# Designing a minibinder for a loop-rich, charged surface

How do you hold on to a surface made mostly of loops, where acidic and basic side chains mingle with glycines and a few greasy groups? Covering polar atoms strips them of water, and a binder has to repay that cost. Such was the problem posed by this site on a dinitrogenase iron-molybdenum cofactor biosynthesis domain-containing protein from a Desulfobulbaceae bacterium.

The target sequence: MKKNAPYRSPPTGGKTMTTTAIALFGTRVSPRFDCAQDFMVITTADNAVTEQHTETIREPMPVLKVRRLAALKVNTLICGGIDESSREYLRSHGITVIANKKGQATDAVTSYLSSPAPA

The starting minibinder, 89 residues long: SFKSKIKKILSWLIALLANPKGSFPEYKKPYSFDELLKIAEKNSKVYDKLIRIRDIVNSEDSPENKEKIMELIEDIYEILIKKKEEAQQ

Folding the sequences together gives this model.
């Protein structure tokens, strides 16, 4: 596989690897993006979770927080409320925002993975 | 602190009662519970939930009470987002 497999087919069926961050407040989706310091970071392939961990981002300024999310290669952010400048910072880094979510973060992940891909 | 974070979240949410068509504002200073209740006095569902949050915040600080507060905050958020969506269409 290692030396004799230069061929890499594109994903068949339209699914790709993505990295999603969920803004946390305790175990729940954070009601505000700017106050969130913990983020659940999930990497998926074909809608199956391949990696999950919690990142702590203590930067208080939204522009710095967004830069940290971009450095983690986050494609999509799930959060509750979010201010317009943070939305624009995320958009400028190619991060899709799914806002106005609530409840347990694990439920938000399950709902997200069972729905059509955003963007 | 937890109380300070809760007041900041509530202050941010309650601004939607004053401007349902606007964006979520950024606040520099959180309102007291008395100020929040005065702002919400004409929305009985939001007012009742704020009363319950105030009472829980003034009681024992436990993980269970934090969860109750968060559920009430999420309920207020749902009410206010529905009002914002209705005002835009």
């Amino acid at each position: 596989m290692k030396k004799n497999a230069p061929y890499r087919s594109p994903p068949t069926g339209g699914k790709t690897m993505t990295t999603t961050a969920i803004a946390l407040f305790g175990t729940r989706v954070s009601p505000r993006f700017d106050c969130a310091q913990d983020f659940m970071v999930i990497t998926t392939a074909d809608n199956a979770v391949t990696e999950q961990h919690t990142e702590t981002i203590r930067e208080p300024m939204p522009v710095l927080k967004v830069r940290r999310l971009a450095a983690l290669k986050v494609n999509t952010l799930i959060c509750g409320g979010i201010d317009e400048s943070s939305r624009e910072y995320l958009r400028s880094h190619g991060i899709t925002v799914i806002a106005n979510k609530k409840g347990q973060a694990t439920d938000a992940v399950t709902s997200y993975l069972s729905s059509p891909a955003p963007a | 602190s937890f109380k300070s974070k809760i007041k900041k979240i509530l202050s941010w949410l309650i601004a939607l009662l004053a401007n349902p068509k606007g964006s979520f504002p950024e606040y520099k200073k959180p309102y007291s519970f008395d100020e929040l209740l005065k702002i919400a006095e004409k929305n009985s569902k939001v007012y009742d939930k704020l009363i319950r949050i105030r009472d829980i915040v003034n009681s024992e600080d436990s993980p269970e009470n934090k969860e109750k507060i968060m559920e009430l905050i999420e309920d207020i958020y749902e009410i206010l987002i529905k009002k914002k969506e209705e005002a835009q269409q």

Nothing was measured at the bench, and every structure and outcome here came from a prediction model. At each step, a script made a mutation in the parent, the best binder so far, and the two were compared. The starting design had no reliably predicted position on the target.

## 1. E71F

The way I see it, E71F was a predicted loss for binding. It replaced an acid on the binder's helix 4 with an aromatic ring. Neither version docked convincingly, so contacts could not explain the difference, and the starting design remained the parent.

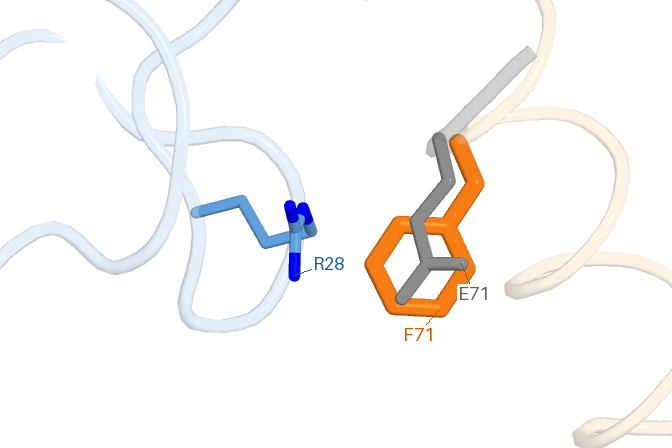
E71F near target Arg28, with the old side chain in gray, the new one in orange and target residues in blue. Throughout, dashed lines are the polar contacts of just the one model drawn; only those that persist from model to model count as bonds in the text.

## 2. L13Y

Here is the call for L13Y: predicted binding was sharply up. Where the leucine version had no dependable placement, Tyr13 on helix 1 lay against target Pro31 and hydrogen-bonded to its backbone. Tyrosine offers a flat face and a hydroxyl, plausibly a good match for a proline's ring and carbonyl. This became the parent.

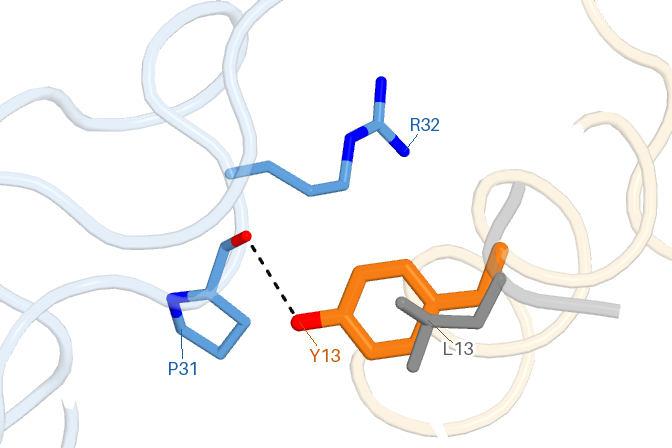
L13Y with target Pro31 and Arg32.

## 3. K5G

The outcome of K5G for engagement of the target was a large predicted loss. Lys5 on helix 1 had rested against target Phe25, while glycine made no lasting contact. Lysine's hydrocarbon stem can cover a ring, and glycine may also have loosened the helix.

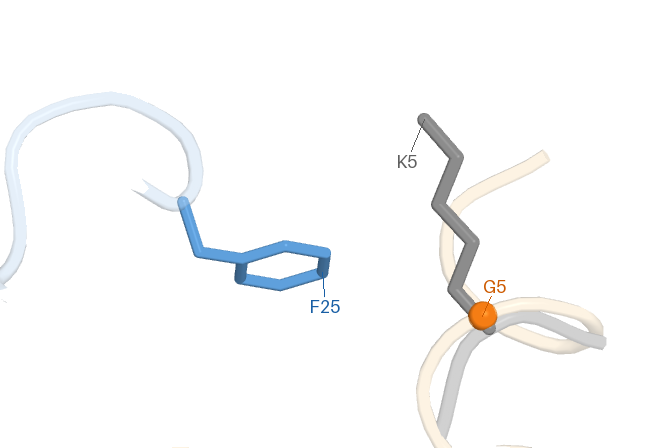
K5G beside target Phe25.

## 4. E78S

To my eye, E78S was a non-event for predicted binding. Glu78 on helix 4 had formed a salt bridge with target Lys102, and serine hydrogen-bonded to the same residue. A neutral polar partner apparently sufficed, but the parent kept its glutamate.

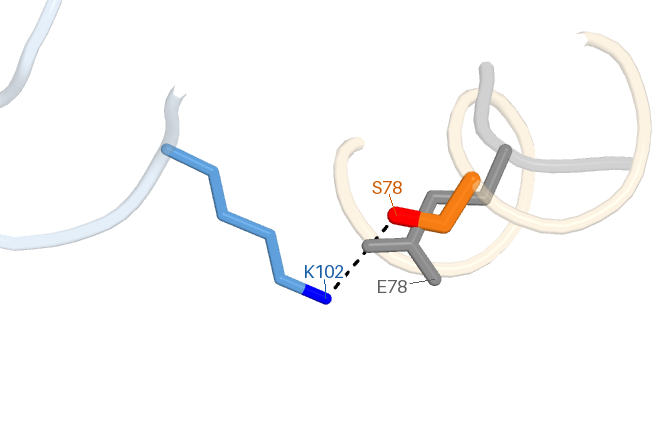
E78S beside target Lys102.

## 5. M70Q

The call for M70Q: modelled binding was far down. Met70 on helix 4 had touched target Phe25, Arg28 and Pro31, and glutamine let go of the proline. Binder Ile6 picked up Phe25 and binder Ile73 picked up Pro31, without making up the difference. A polar amide probably suited this greasy patch poorly.

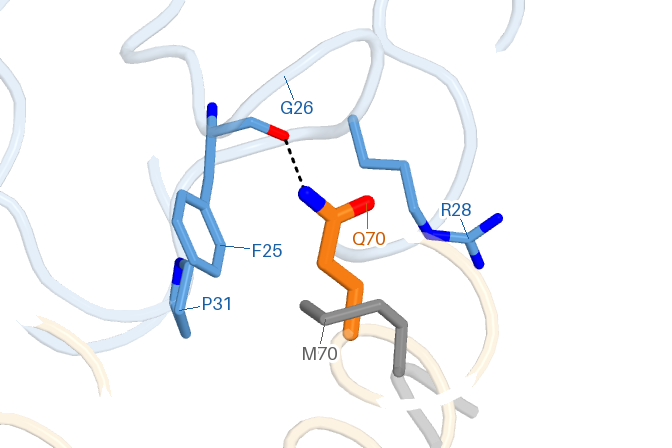
M70Q among target Phe25, Gly26, Arg28 and Pro31.

## 6. E74W

The outcome of E74W was a steep loss in predicted engagement. Glu74 on helix 4 had made a salt bridge with target Arg28, leaned on Lys102 and hydrogen-bonded to the backbone of Gly103. With tryptophan, the model could no longer place the binder reliably. Added bulk or lost charge could have been responsible.

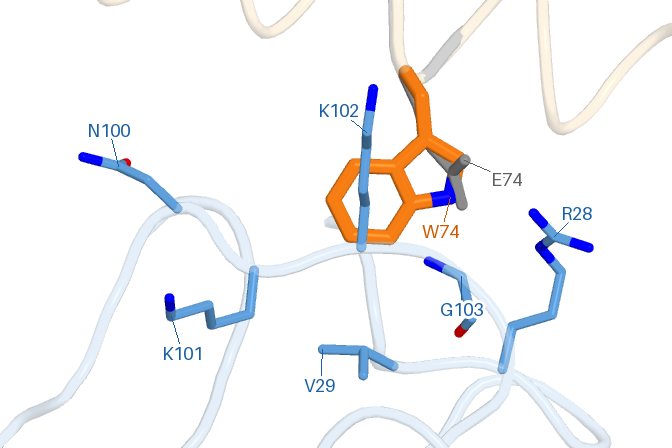
E74W laid onto the parent's pose, with target Arg28, Val29 and Asn100 through Gly103.

## 7. K5F

As I read it, K5F was a major loss for predicted binding. Phenylalanine kept the contact with target Phe25 and added target Cys35, so the contacts alone did not explain the drop. Along with step 3, this suggested that lysine's flexibility or charge mattered beyond simply touching the ring.

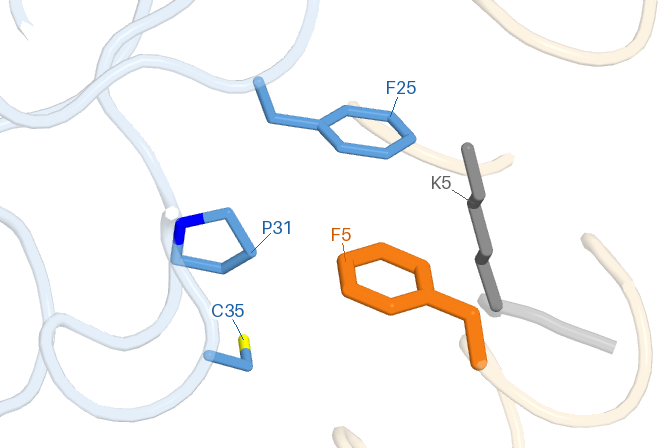
K5F with target Phe25, Pro31 and Cys35.

## 8. E74S

Here is the call for E74S: computed binding was down heavily. Serine is too short to stand in for glutamate between target Arg28 and Gly103, and the docking again became uncertain. Bulk alone therefore could not account for the losses at this position.

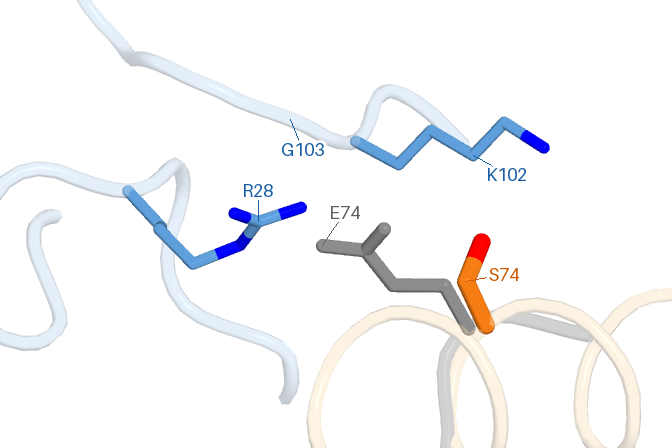
E74S laid onto the parent's pose, with target Arg28, Lys102 and Gly103.

## 9. E74Q

For engagement of the target, E74Q brought a large predicted loss. Glutamine has nearly glutamate's shape and can still hydrogen-bond, yet no trustworthy pose emerged. All three replacements had removed the negative charge, pointing to the salt bridge with target Arg28 as an anchor.

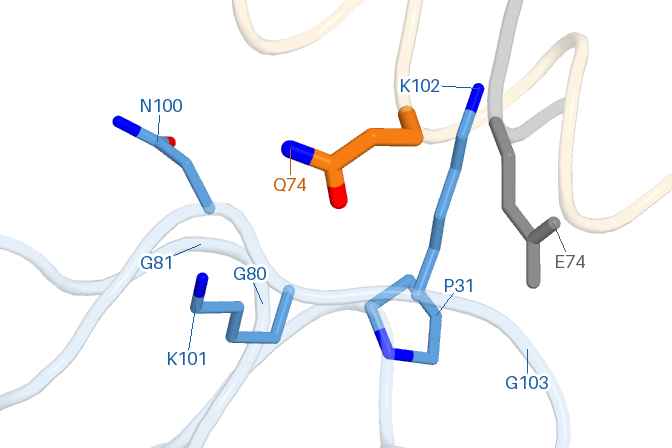
E74Q with target Pro31, Gly80, Gly81 and Asn100 through Gly103.

## 10. I9M

The way I see it, I9M was a big loss for modelled binding. Ile9 on helix 1 had sat against target Pro31, and methionine reached both Pro31 and Phe25. The wider reach did not explain the result, though a floppy chain may have fitted less snugly than compact isoleucine.

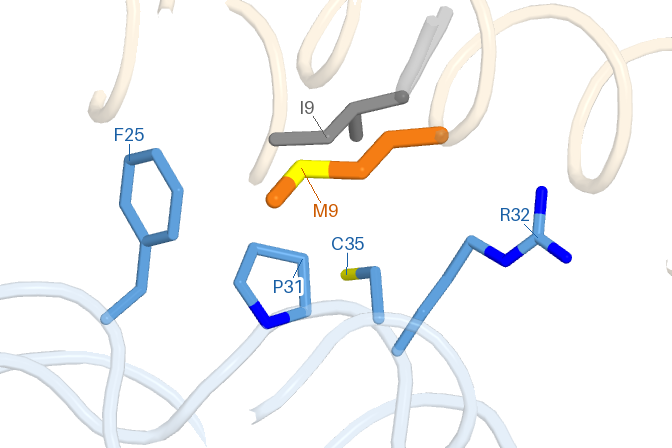
I9M among target Phe25, Pro31, Arg32 and Cys35.

## 11. K66Q

The call for K66Q: predicted binding was flat. Neither lysine nor glutamine at this helix 4 position held on to the target, which probably made the charge dispensable. The parent stayed as it was.

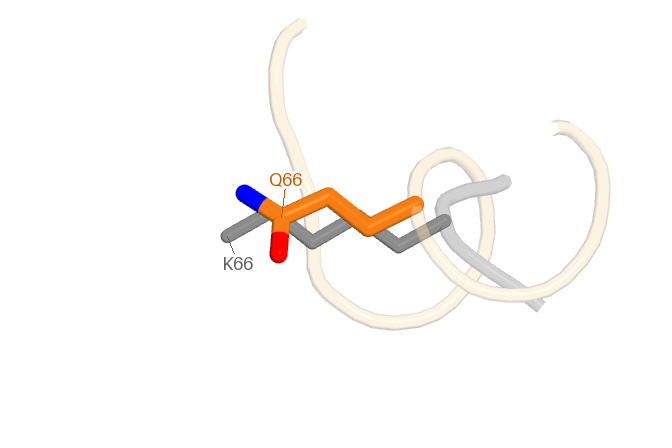
K66Q, with no target residue close enough to draw.

## 12. W12E

The outcome of W12E for engagement was a severe predicted loss. Trp12 on helix 1 had covered target Arg32, Gly81 and Ile82. Glutamate formed a salt bridge with Arg32 but came close to the target's negatively charged Asp34. The pose shifted, bringing binder Ile9 against target Cys35 and binder Tyr13 against Arg32. An ion pair seemed a poor substitute for a broad ring.

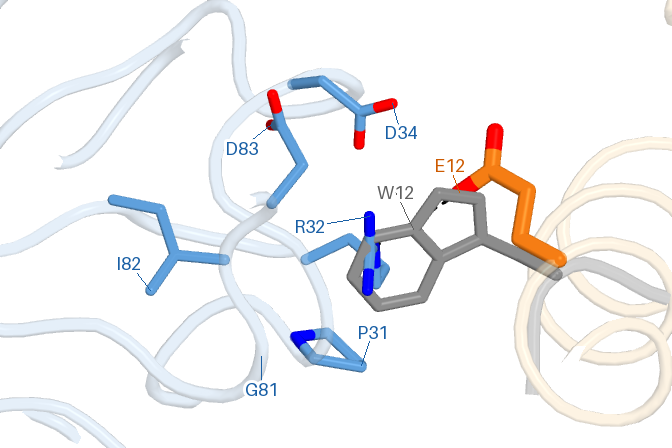
W12E with target Pro31, Arg32, Asp34 and Gly81 through Asp83.

## 13. S23D

As I see it, S23D was a gain for predicted binding. Ser23, in a binder loop, had no persistent partner. Aspartate nestled against target Asp83 and Glu84 and hydrogen-bonded to the latter's backbone. Binder Phe24 also met target Gly81, and binder Glu67 hydrogen-bonded to target Gln104. These additions apparently outweighed the repulsion between neighboring acids, and the variant became the parent.

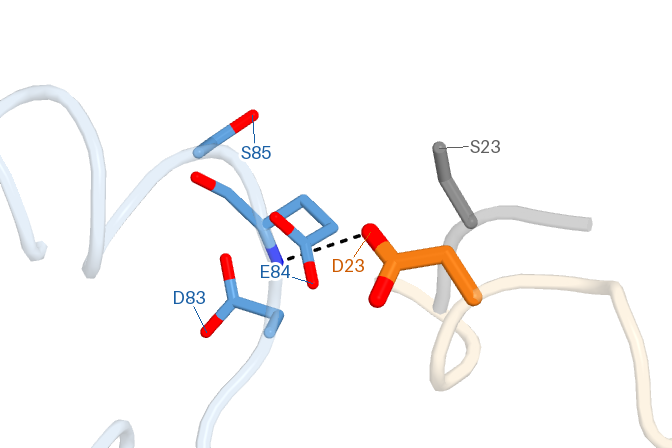
S23D beside target Asp83, Glu84 and Ser85.

## 14. W12G

Here is the call for W12G: modelled binding was far down. In this parent, Trp12 spanned target Arg32, Asp34, Gly81 and Ile82, whereas glycine only grazed Arg32. A large loss without any added charge supported the idea that the ring's coverage mattered.

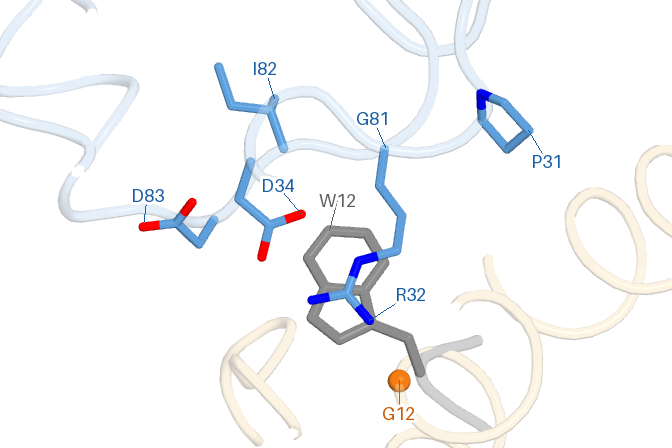
W12G with target Pro31, Arg32, Asp34 and Gly81 through Asp83.

## 15. I9N

The outcome of I9N was a large drop in predicted engagement. Ile9 by now touched both target Phe25 and Pro31. Asparagine kept only the proline, and binder Phe24 lost target Gly81. A small polar group was probably a poor partner for those nonpolar rings.

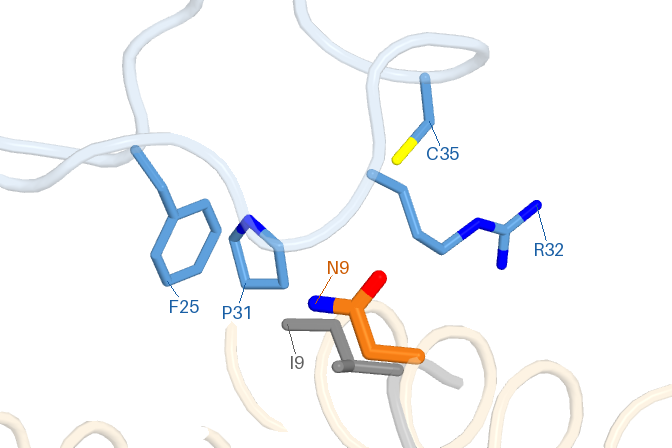
I9N among target Phe25, Pro31, Arg32 and Cys35.

## 16. I9L

To my eye, I9L was a heavy loss for computed binding. Leucine stayed on target Pro31 but traded Phe25 for Arg32. It has the same atoms as isoleucine and branches one carbon farther out. With methionine and asparagine also faring badly, the position seemed to need a particular shape as well as hydrophobicity.

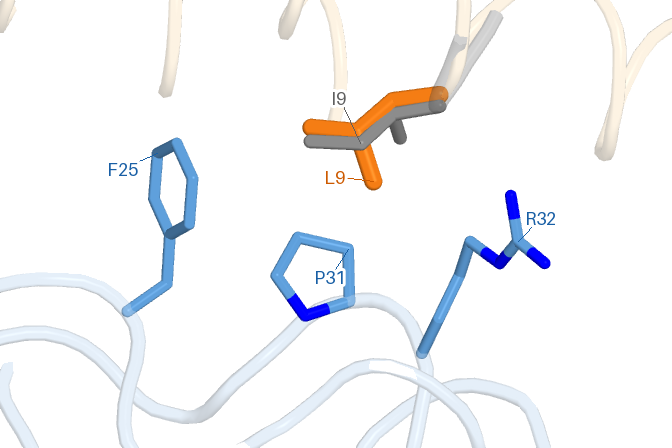
I9L with target Phe25, Pro31 and Arg32.

## 17. Y77M

The call for Y77M: predicted binding was up. Tyr77 on helix 4 had touched target Gly81 and Asn100, hydrogen-bonding to the latter. Methionine settled against target Pro31 instead. Binder Tyr13 gained a hydrogen bond to the backbone of Gly81, while binder Glu67 lost its bond to target Gln104. The slimmer side chain may have made room for Tyr13. This became the parent.

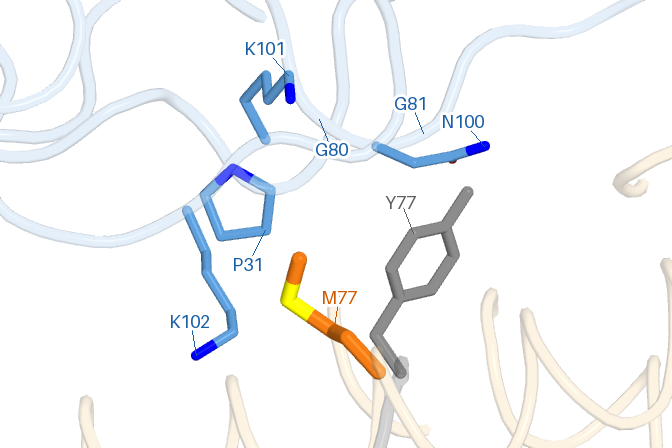
Y77M with target Pro31, Gly80, Gly81 and Asn100 through Lys102.

## 18. Y13D

The outcome of Y13D for engagement was a predicted loss. Aspartate gave up tyrosine's hold on target Pro31 and Gly81 for a salt bridge with Arg32, and the pose moved. Binder Ile9 gained target Arg32 and Cys35, and binder Trp12 slid from Gly81 and Ile82 to Asp34. Binder Lys8 lost its backbone hydrogen bond to Arg32. Like leucine, aspartate presumably lacked tyrosine's reach to the target backbone.

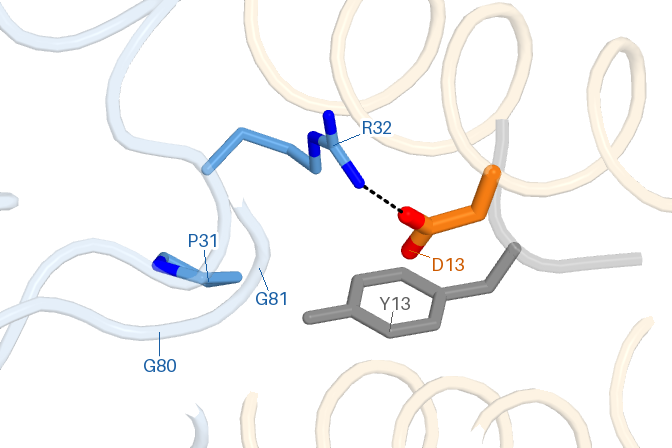
Y13D with target Pro31, Arg32, Gly80 and Gly81.

## 19. M70L

The way I see it, M70L was a loss for modelled binding. Leucine kept methionine's contacts with target Phe25 and Arg28, and binder Ile73 gained target Pro31. Farther away, binder Asp23 lost its contact with target Asp83 and its hydrogen bond to Glu84. The branched side chain may have tilted the binder, suggesting that this position favored a chain both nonpolar and flexible.

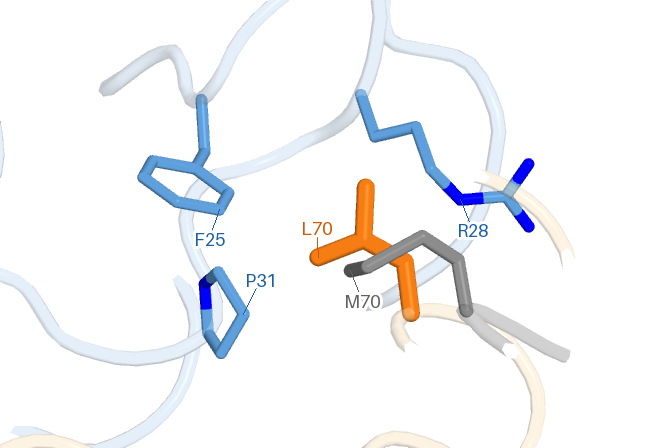
M70L among target Phe25, Arg28 and Pro31.

## What this target wants

The best design was the parent from step 17, carrying L13Y+S23D+Y77M. It had a confidently modelled interface and far better predicted binding than the start.

Its sequence: SFKSKIKKILSWYIALLANPKGDFPEYKKPYSFDELLKIAEKNSKVYDKLIRIRDIVNSEDSPENKEKIMELIEDIMEILIKKKEEAQQ

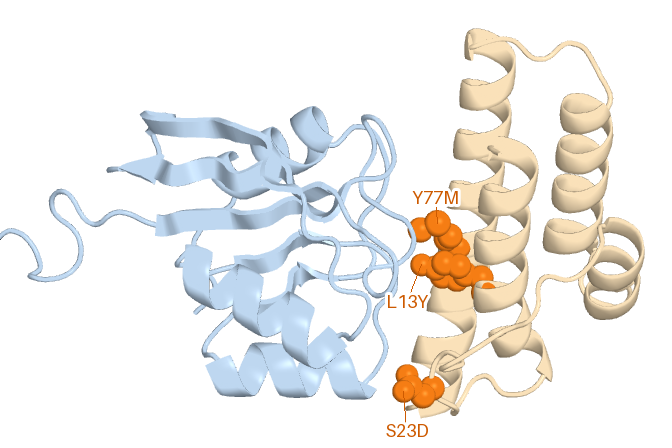
The final complex, with the target in pale blue, the binder in pale orange and the mutated side chains as orange spheres.

On helix 1, the predictions favored Lys5 against target Phe25, beta-branched Ile9 against Phe25 and Pro31, and broad Trp12 over Arg32, Gly81 and Ile82. Binder Tyr13 paired a ring for Pro31 with hydrogen bonds to the target backbone. In the binder's loop, Asp23 was favored beside the backbone of target Glu84, despite the nearby acids.

On helix 4, they favored flexible, nonpolar methionines at 70 and 77 and, most clearly, a negative charge at 74. Binder Glu67 and Glu71 joined Glu74 in pairing with target Arg28. Positions 66 and 78 tolerated the neutral polar replacements tried.

The predictions argued against neutralizing Glu74, reshaping Ile9, replacing Lys5 with glycine or phenylalanine, or trading the rings at 12 and 13 for salt bridges to target Arg32.